Q: What is the target?

A: It is a bacterial acyltransferase, or possibly one domain of it.

Q: Here is the target sequence: MRTSGFLRASILWLDGLQLYILTVTGYVPIHVFRKFVYRSFGVKIGTSSSVHWRTRFYSPQKLIIGRNTIIGNDAMLDARNGIIIGNNVSLSMGVWIWTMQHDPQDPDYGITGGCVRIEDYAWISCRVTILPNVRIGRGAVVAAGAVVTKDVPQFAIVAGVPAVVIGERERNLKYQLDFHKPFQ

And here is the starting design, a 63-residue minibinder: SPPSPIERLFRDLRFLLQFSMILKDNLKALLAAEESGSEEEAKEAFRDFGERVERLIEAYEAQ

Here is the predicted structure of the unmutated complex.
Amino acid sequence: MRTSGFLRASILWLDGLQLYILTVTGYVPIHVFRKFVYRSFGVKIGTSSSVHWRTRFYSPQKLIIGRNTIIGNDAMLDARNGIIIGNNVSLSMGVWIWTMQHDPQDPDYGITGGCVRIEDYAWISCRVTILPNVRIGRGAVVAAGAVVTKDVPQFAIVAGVPAVVIGERERNLKYQLDFHKPFQ
Amino acid sequence: SPPSPIERLFRDLRFLLQFSMILKDNLKALLAAEESGSEEEAKEAFRDFGERVERLIEAYEAQ
Repeated sequence: MRTSGFLRASILWLDGLQLYILTVTGYVPIHVFRKFVYRSFGVKIGTSSSVHWRTRFYSPQKLIIGRNTIIGNDAMLDARNGIIIGNNVSLSMGVWIWTMQHDPQDPDYGITGGCVRIEDYAWISCRVTILPNVRIGRGAVVAAGAVVTKDVPQFAIVAGVPAVVIGERERNLKYQLDFHKPFQ
Repeated sequence: SPPSPIERLFRDLRFLLQFSMILKDNLKALLAAEESGSEEEAKEAFRDFGERVERLIEAYEAQ
């Protein structure tokens, strides 16, 4: 086997094993243990933040989660091109964040992507999908089931597929999120 | 006082998981060096790997 072929196979095998370990860890009901494993894989998790069970990851070393932030259960966090989540951010259950996708206009099935940034106090509702290279502005609200394809202005309320601005949120936000459910 | 069996298990687990990340980064660097044909990149990859492993061992022993 040529050296490059061996290296590619080894990388793929190790990627698969790491992804499997991360996935299995998501089913462990002990939150402190889950965070320990995620941090050991390079996830940066700020104080008083929670990552609820059955959350999955790509490239955990490129994922940054700030303070007092809640990642709801069953999230999918594809950090292959980086995910930066700020402080006091709430992701409800089933939120999917993608930073890489195939380009349907590429005749060779090529890949495109970009970092996703979710700024402080953003509130991402259930089953939202965020596509690559999107910035969710400070205090923005993304309604349940939305597919976010473009940047969301600060304090905007967006909804739909694709998400569009439907309103504006109160700007005087002073809360700190620090919520942990048992067995979550 | 000496670490409990559970504390030892966590230290060993952290080491193994972090080593697996260092190993994967090194394999990717070696693949890039092979594809570019650069002996200098390969040598740097080996040097970087050794340094990162040494730092990881130092952190493990300090716990």

Where do they meet?

A: The binder's first helix lies across a mostly helical site. One part is a hydrophobic patch around target Phe33, Phe36, Val37 and Phe41. The other runs from target Thr3 to Gln18, mixing aliphatic side chains with polar and charged ones. All structures and binding outcomes here come from computed predictions of the interface, not from measurement.

Q: In which direction does p.Leu30Ile move binding?

A: Downward: predicted binding deteriorates, so the starting design stays. Binder Leu30 rests against target Leu7, which isoleucine only grazes. The two are equally large, but branching nearer the backbone probably leaves isoleucine short of its partner.

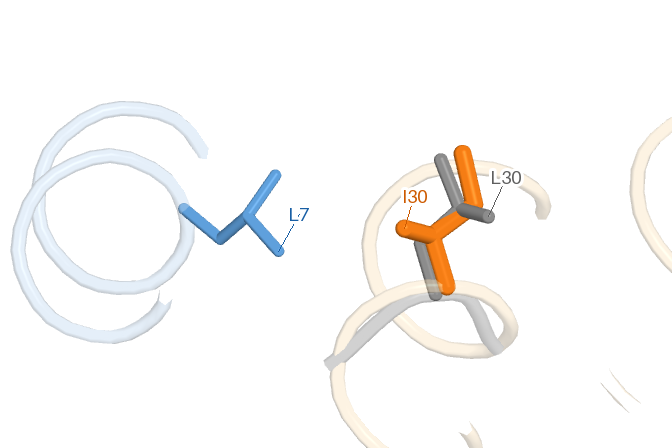
Binder mutation p.Leu30Ile beside target Leu7, with the old side chain gray, the new one orange and the target blue. Only one of the repeated predictions is pictured each time, with dashes for its possible hydrogen bonds; the text counts only contacts that most of the models share.

Q: Does p.Arg14Leu do anything to binding?

A: Yes, it is predicted to weaken it greatly. Binder Arg14 lies against target Phe36, and the mutant has no reliable bound position. Arginine's long chain and flat, charged tip may suit an aromatic ring in a way that hydrophobicity alone cannot replace.

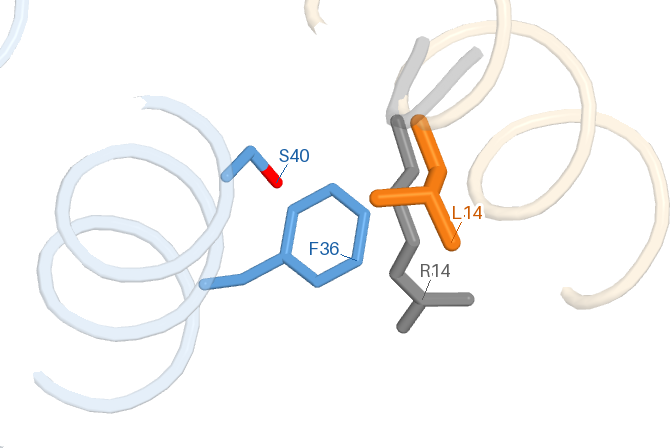
Binder mutation p.Arg14Leu with target Phe36 and Ser40.

Q: Would the design bind better or worse after p.Phe10Tyr/p.Met21Ile?

A: Far worse, by prediction. Binder Phe10 normally meets target Phe33 and Phe36, and binder Met21 reaches target Phe41 and Gln61, but this mutant cannot be placed with confidence. Either an added hydroxyl among the rings or the loss of methionine's flexible reach could be responsible.

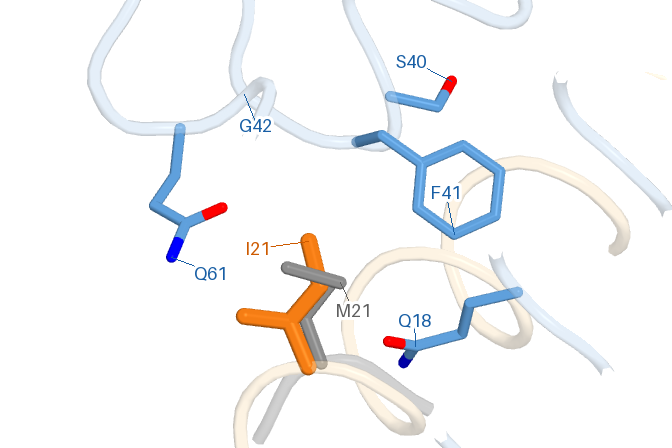
Binder mutation p.Met21Ile with target Gln18, Ser40, Phe41 and Gln61.

Q: How does p.Arg14Met/p.Leu23Phe/p.Leu27Tyr/p.Glu35Lys look?

A: Very poor; modelled binding falls sharply, and the docking becomes uncertain. Binder Leu23 sits on target Leu14, and binder Leu27 on target Ser10 and Ile11, where rings may be too bulky. Binder Glu35 forms a salt bridge with target Arg8, which lysine cannot keep, and the arginine against target Phe36 goes too. No single mutation can be blamed.

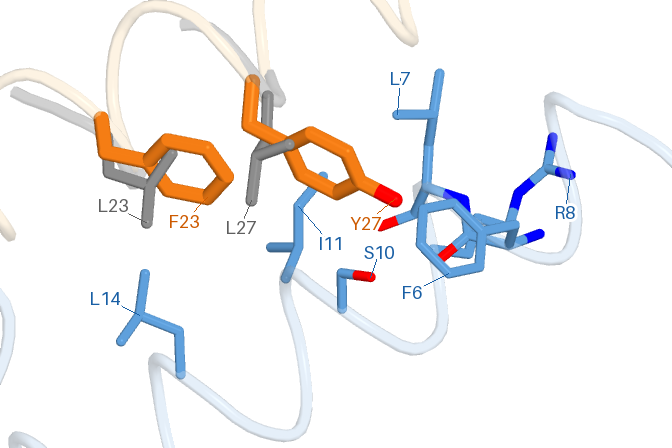
Binder mutations p.Leu27Tyr and p.Leu23Phe, overlaid on the earlier design's pose, near target Leu7, Ser10, Ile11 and Leu14.

Q: Which way does binding go with p.Met21Gln/p.Lys24Arg?

A: Steeply downward in the prediction, leaving no trustworthy pose. Binder Lys24 lies along target Leu14, makes a salt bridge with target Asp15 and hydrogen-bonds to target Gln18. Arginine keeps the charge but may not fit that arrangement. Alternatively, glutamine may be too polar to replace methionine against target Phe41.

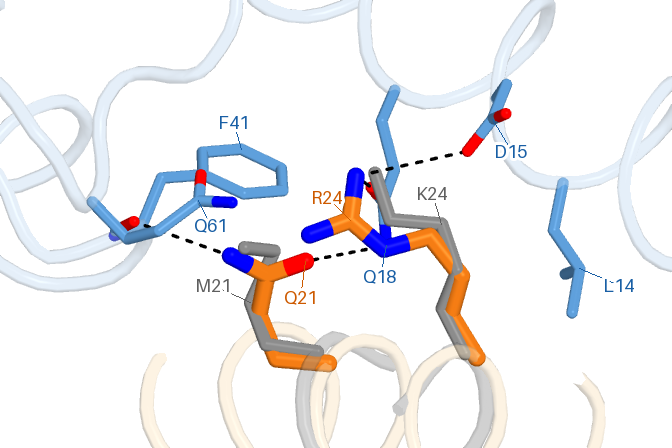
Binder mutations p.Lys24Arg and p.Met21Gln with target Leu14, Asp15, Gln18, Phe41 and Gln61.

Q: Does p.Lys24Glu/p.Leu27Phe affect binding at all?

A: Yes, it is expected to weaken it severely, and the new contacts cannot be determined. Glutamate would put a negative charge by target Asp15, plausibly turning attraction into repulsion, while phenylalanine may crowd target Ser10 and Ile11. The starting design remains the best design so far.

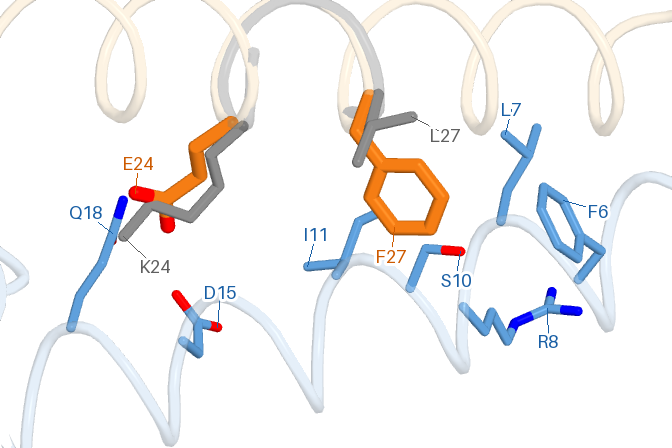
Binder mutations p.Leu27Phe and p.Lys24Glu, overlaid on the earlier design's pose, near target Ser10, Ile11, Asp15 and Gln18.

Q: Is binding better or worse with p.Leu9Phe/p.Glu39Pro?

A: Better, according to the prediction, and both mutations carry forward. Binder Leu9 has no consistent target contact, whereas phenylalanine just brushes target Phe33. Binder position 39 stays off the target, near the start of the second helix, where proline is often well tolerated. A little aromatic contact or a steadier helix start might help, but their effects are not separated.

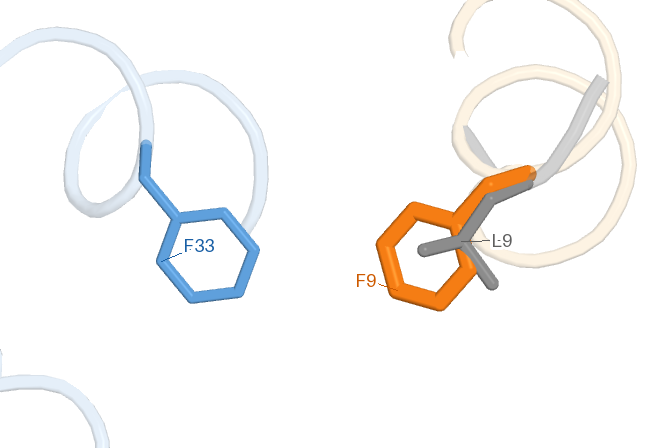
Binder mutation p.Leu9Phe with target Phe33.

Q: What is the outlook for p.Leu13Ala/p.Leu17Val/p.Lys28Ala/p.Leu31Tyr?

A: Very poor; computed binding drops far below the best design so far, with no dependable placement. Binder Leu13 and Leu17 cover the target's phenylalanine patch, and binder Lys28 leans on target Ile11, so shortening all three probably strips away packing. Tyrosine may also overfill the space of binder Leu31.

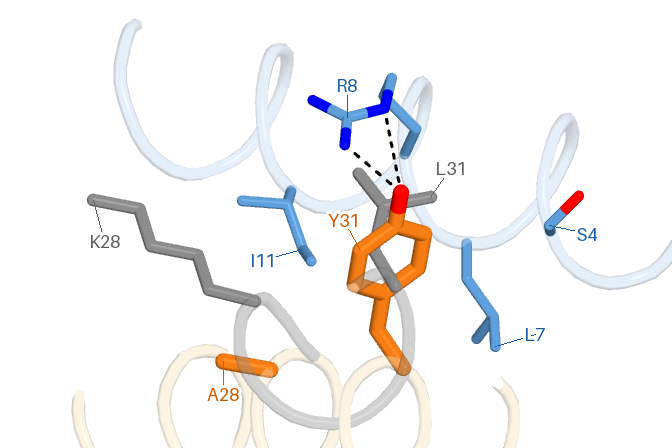
Binder mutations p.Leu31Tyr and p.Lys28Ala with target Ser4, Leu7, Arg8 and Ile11.

Q: In which direction does p.Arg14Thr/p.Leu27Met take binding?

A: Downward: predicted binding deteriorates greatly, and the bound arrangement is unclear. Threonine likely cannot cover target Phe36 as arginine does, and methionine may fit target Ser10 and Ile11 less snugly than leucine. Since replacing binder Arg14 alone can be this damaging, the methionine's own effect is unknown.

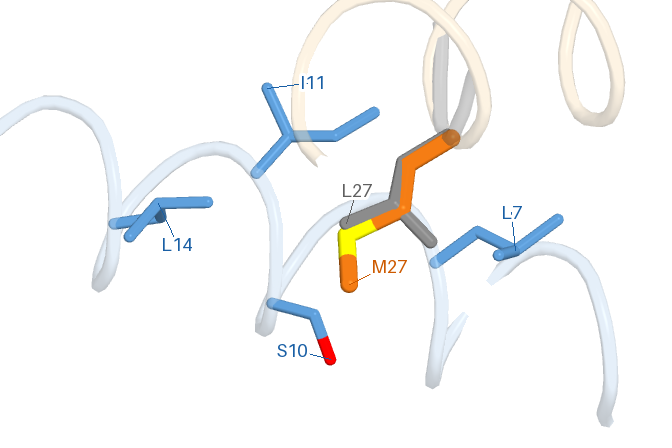
Binder mutation p.Leu27Met with target Leu7, Ser10, Ile11 and Leu14.

Q: Does p.Leu31Glu make any difference?

A: Yes, it weakens modelled binding drastically. Binder Leu31 nestles among target Ser4, Leu7, Arg8 and Ile11, and the mutant finds no convincing pose. Although glutamate could in principle pair with that arginine, burying a charge beside leucine and isoleucine probably costs more.

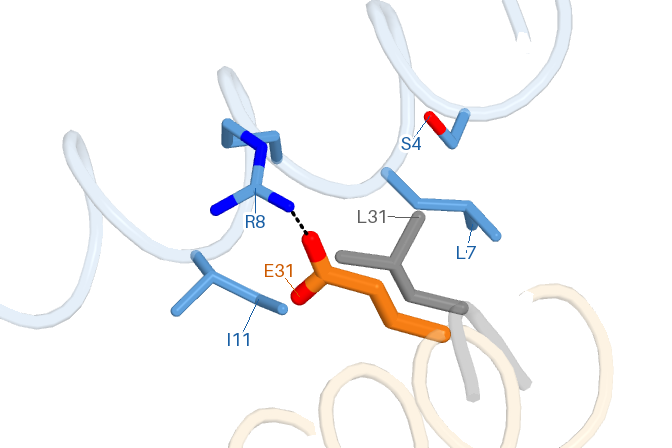
Binder mutation p.Leu31Glu with target Ser4, Leu7, Arg8 and Ile11.

Q: Would it bind better or worse after p.Leu17Ile?

A: Better, by prediction, so this mutant becomes the best design so far. Isoleucine keeps leucine's contacts with target Ser40 and Phe41 but loses target Val37, and binder Gln18 no longer rests on target Ser40. Those contacts do not explain the gain.

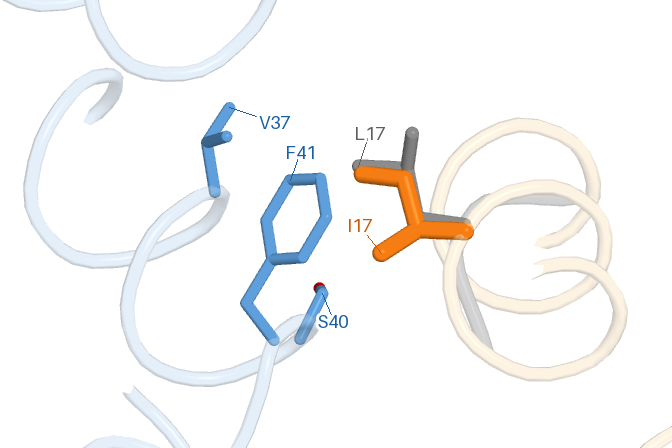
Binder mutation p.Leu17Ile with target Val37, Ser40 and Phe41.

Q: How does p.Glu41Ala look for binding?

A: Unremarkable, with predicted binding about the same, and it is not kept. Binder position 41 is on the second helix, and neither side chain there steadily touches the target.

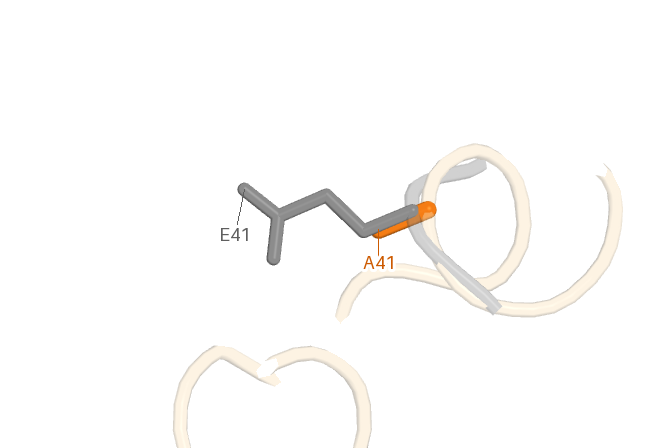
Binder mutation p.Glu41Ala, with no target residue near enough to draw.

Q: Which way, if any, does p.Ser36Ala shift binding?

A: Neither way appreciably, in the prediction, so the best design so far stands. Binder position 36 lies at the end of the first helix, where neither serine nor alanine engages the target.

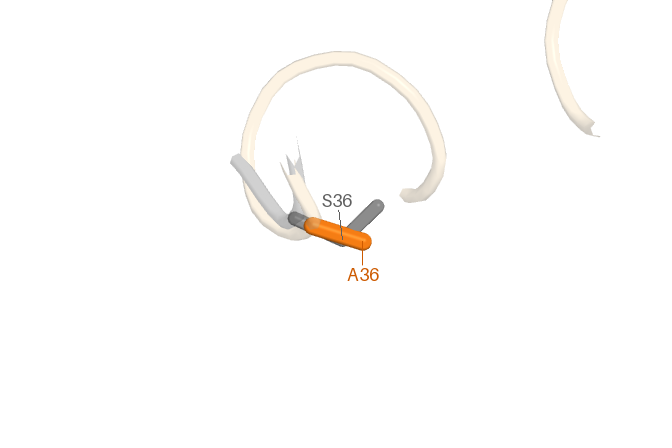
Binder mutation p.Ser36Ala, with no target residue in drawing range.

Q: Does p.Phe10His do anything to binding?

A: Yes, it is predicted to weaken it, and it is dropped. Binder Phe10 touches both target Phe33 and Phe36, while histidine retains only the latter. The smaller, more polar ring seems unable to span the pair.

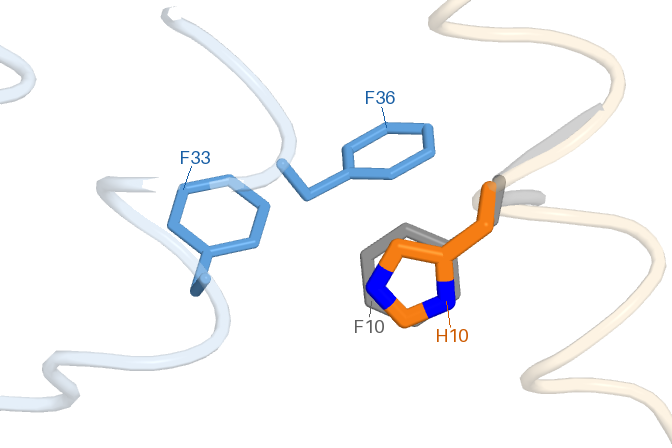
Binder mutation p.Phe10His with target Phe33 and Phe36.

Q: Would p.Asn26His/p.Ser36Ala/p.Ala42Lys/p.Tyr60Lys bind better or worse?

A: Better, as modelled, and all four mutations are kept. Binder positions 26 and 36 are on the first helix, and 42 and 60 on the second. None has a stable target contact before or after, so contacts offer no explanation. Because p.Ser36Ala is about neutral alone, the gain presumably involves the others, perhaps through the binder's fold or overall charge.

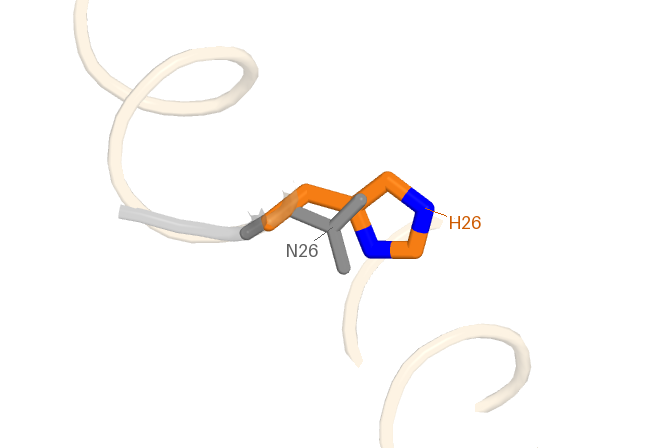
Binder mutation p.Asn26His, with no target residue close enough to show.

Q: How does p.Ile17Val/p.Ser20Trp/p.Lys24Ser/p.Glu34Asn look?

A: Very poor; predicted binding deteriorates greatly, and the mutant is discarded. Valine still meets target Ser40 and Phe41. Tryptophan spreads over target Leu14, Leu17, Gln18 and Ile21, but gives up binder Ser20's hydrogen bonding to target Gln18. Serine at binder position 24 only skims target Leu14 and Asp15, losing lysine's salt bridge and hydrogen bond. Asparagine grazes target Thr3 and Ser4, where glutamate sits firmly on the former.

Elsewhere, binder Phe9 settles onto target Phe33 and binder Lys28 gains a salt bridge with target Asp15. The new contacts may not make up for the lost polar network, though the mutations cannot be judged separately.

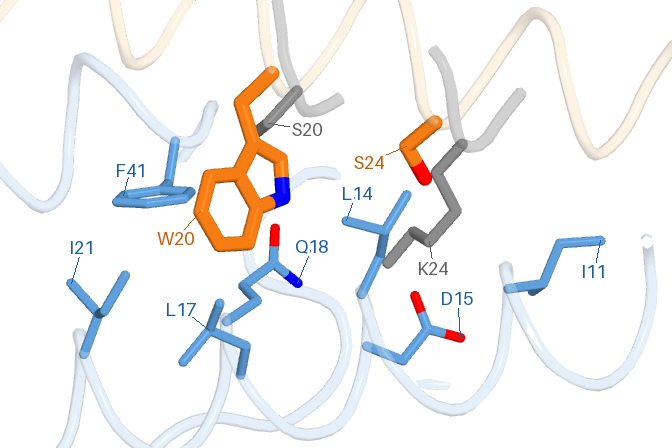
Binder mutations p.Ser20Trp and p.Lys24Ser with target Leu14, Asp15, Leu17, Gln18 and Ile21.

Q: Which design is best overall?

A: The one carrying p.Leu9Phe/p.Leu17Ile/p.Asn26His/p.Ser36Ala/p.Glu39Pro/p.Ala42Lys/p.Tyr60Lys. It is predicted to bind far better than the start, with a confidently modelled interface.

Its sequence is: SPPSPIERFFRDLRFLIQFSMILKDHLKALLAAEEAGSPEEKKEAFRDFGERVERLIEAKEAQ

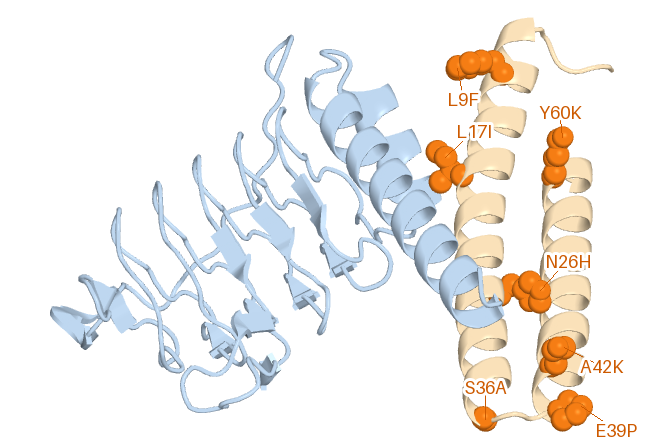
The whole final complex, with the target pale blue, the binder pale orange and side chains that differ from the start as orange spheres.

Q: What does this target want from a binder?

A: The predictions favor a long helix with hydrophobic packing on either side of a polar center. At the target's phenylalanine patch, they favor an aromatic ring at binder Phe10, the long side chain of Arg14, and isoleucine over leucine at position 17, with hydrophobic Leu13 and Met21 alongside. In the center, binder Ser20 and Lys24 hydrogen-bond to target Gln18, and the lysine pairs with target Asp15. Farther along, binder leucines 23, 27, 30 and 31 cover the strip formed by target Leu7, Ile11 and Leu14, helped by binder Lys28, while binder Glu35 pairs with target Arg8.

The clearest things to avoid in the binder are histidine at 10, leucine at 14, isoleucine at 30 and glutamate at 31. Combined mutants also argue, less directly, against disturbing the polar center, trimming packed side chains or swapping the strip's leucines for rings. The predicted gains come with that contact face largely preserved, through one subtle change of shape within it and mutations at or beyond its edge.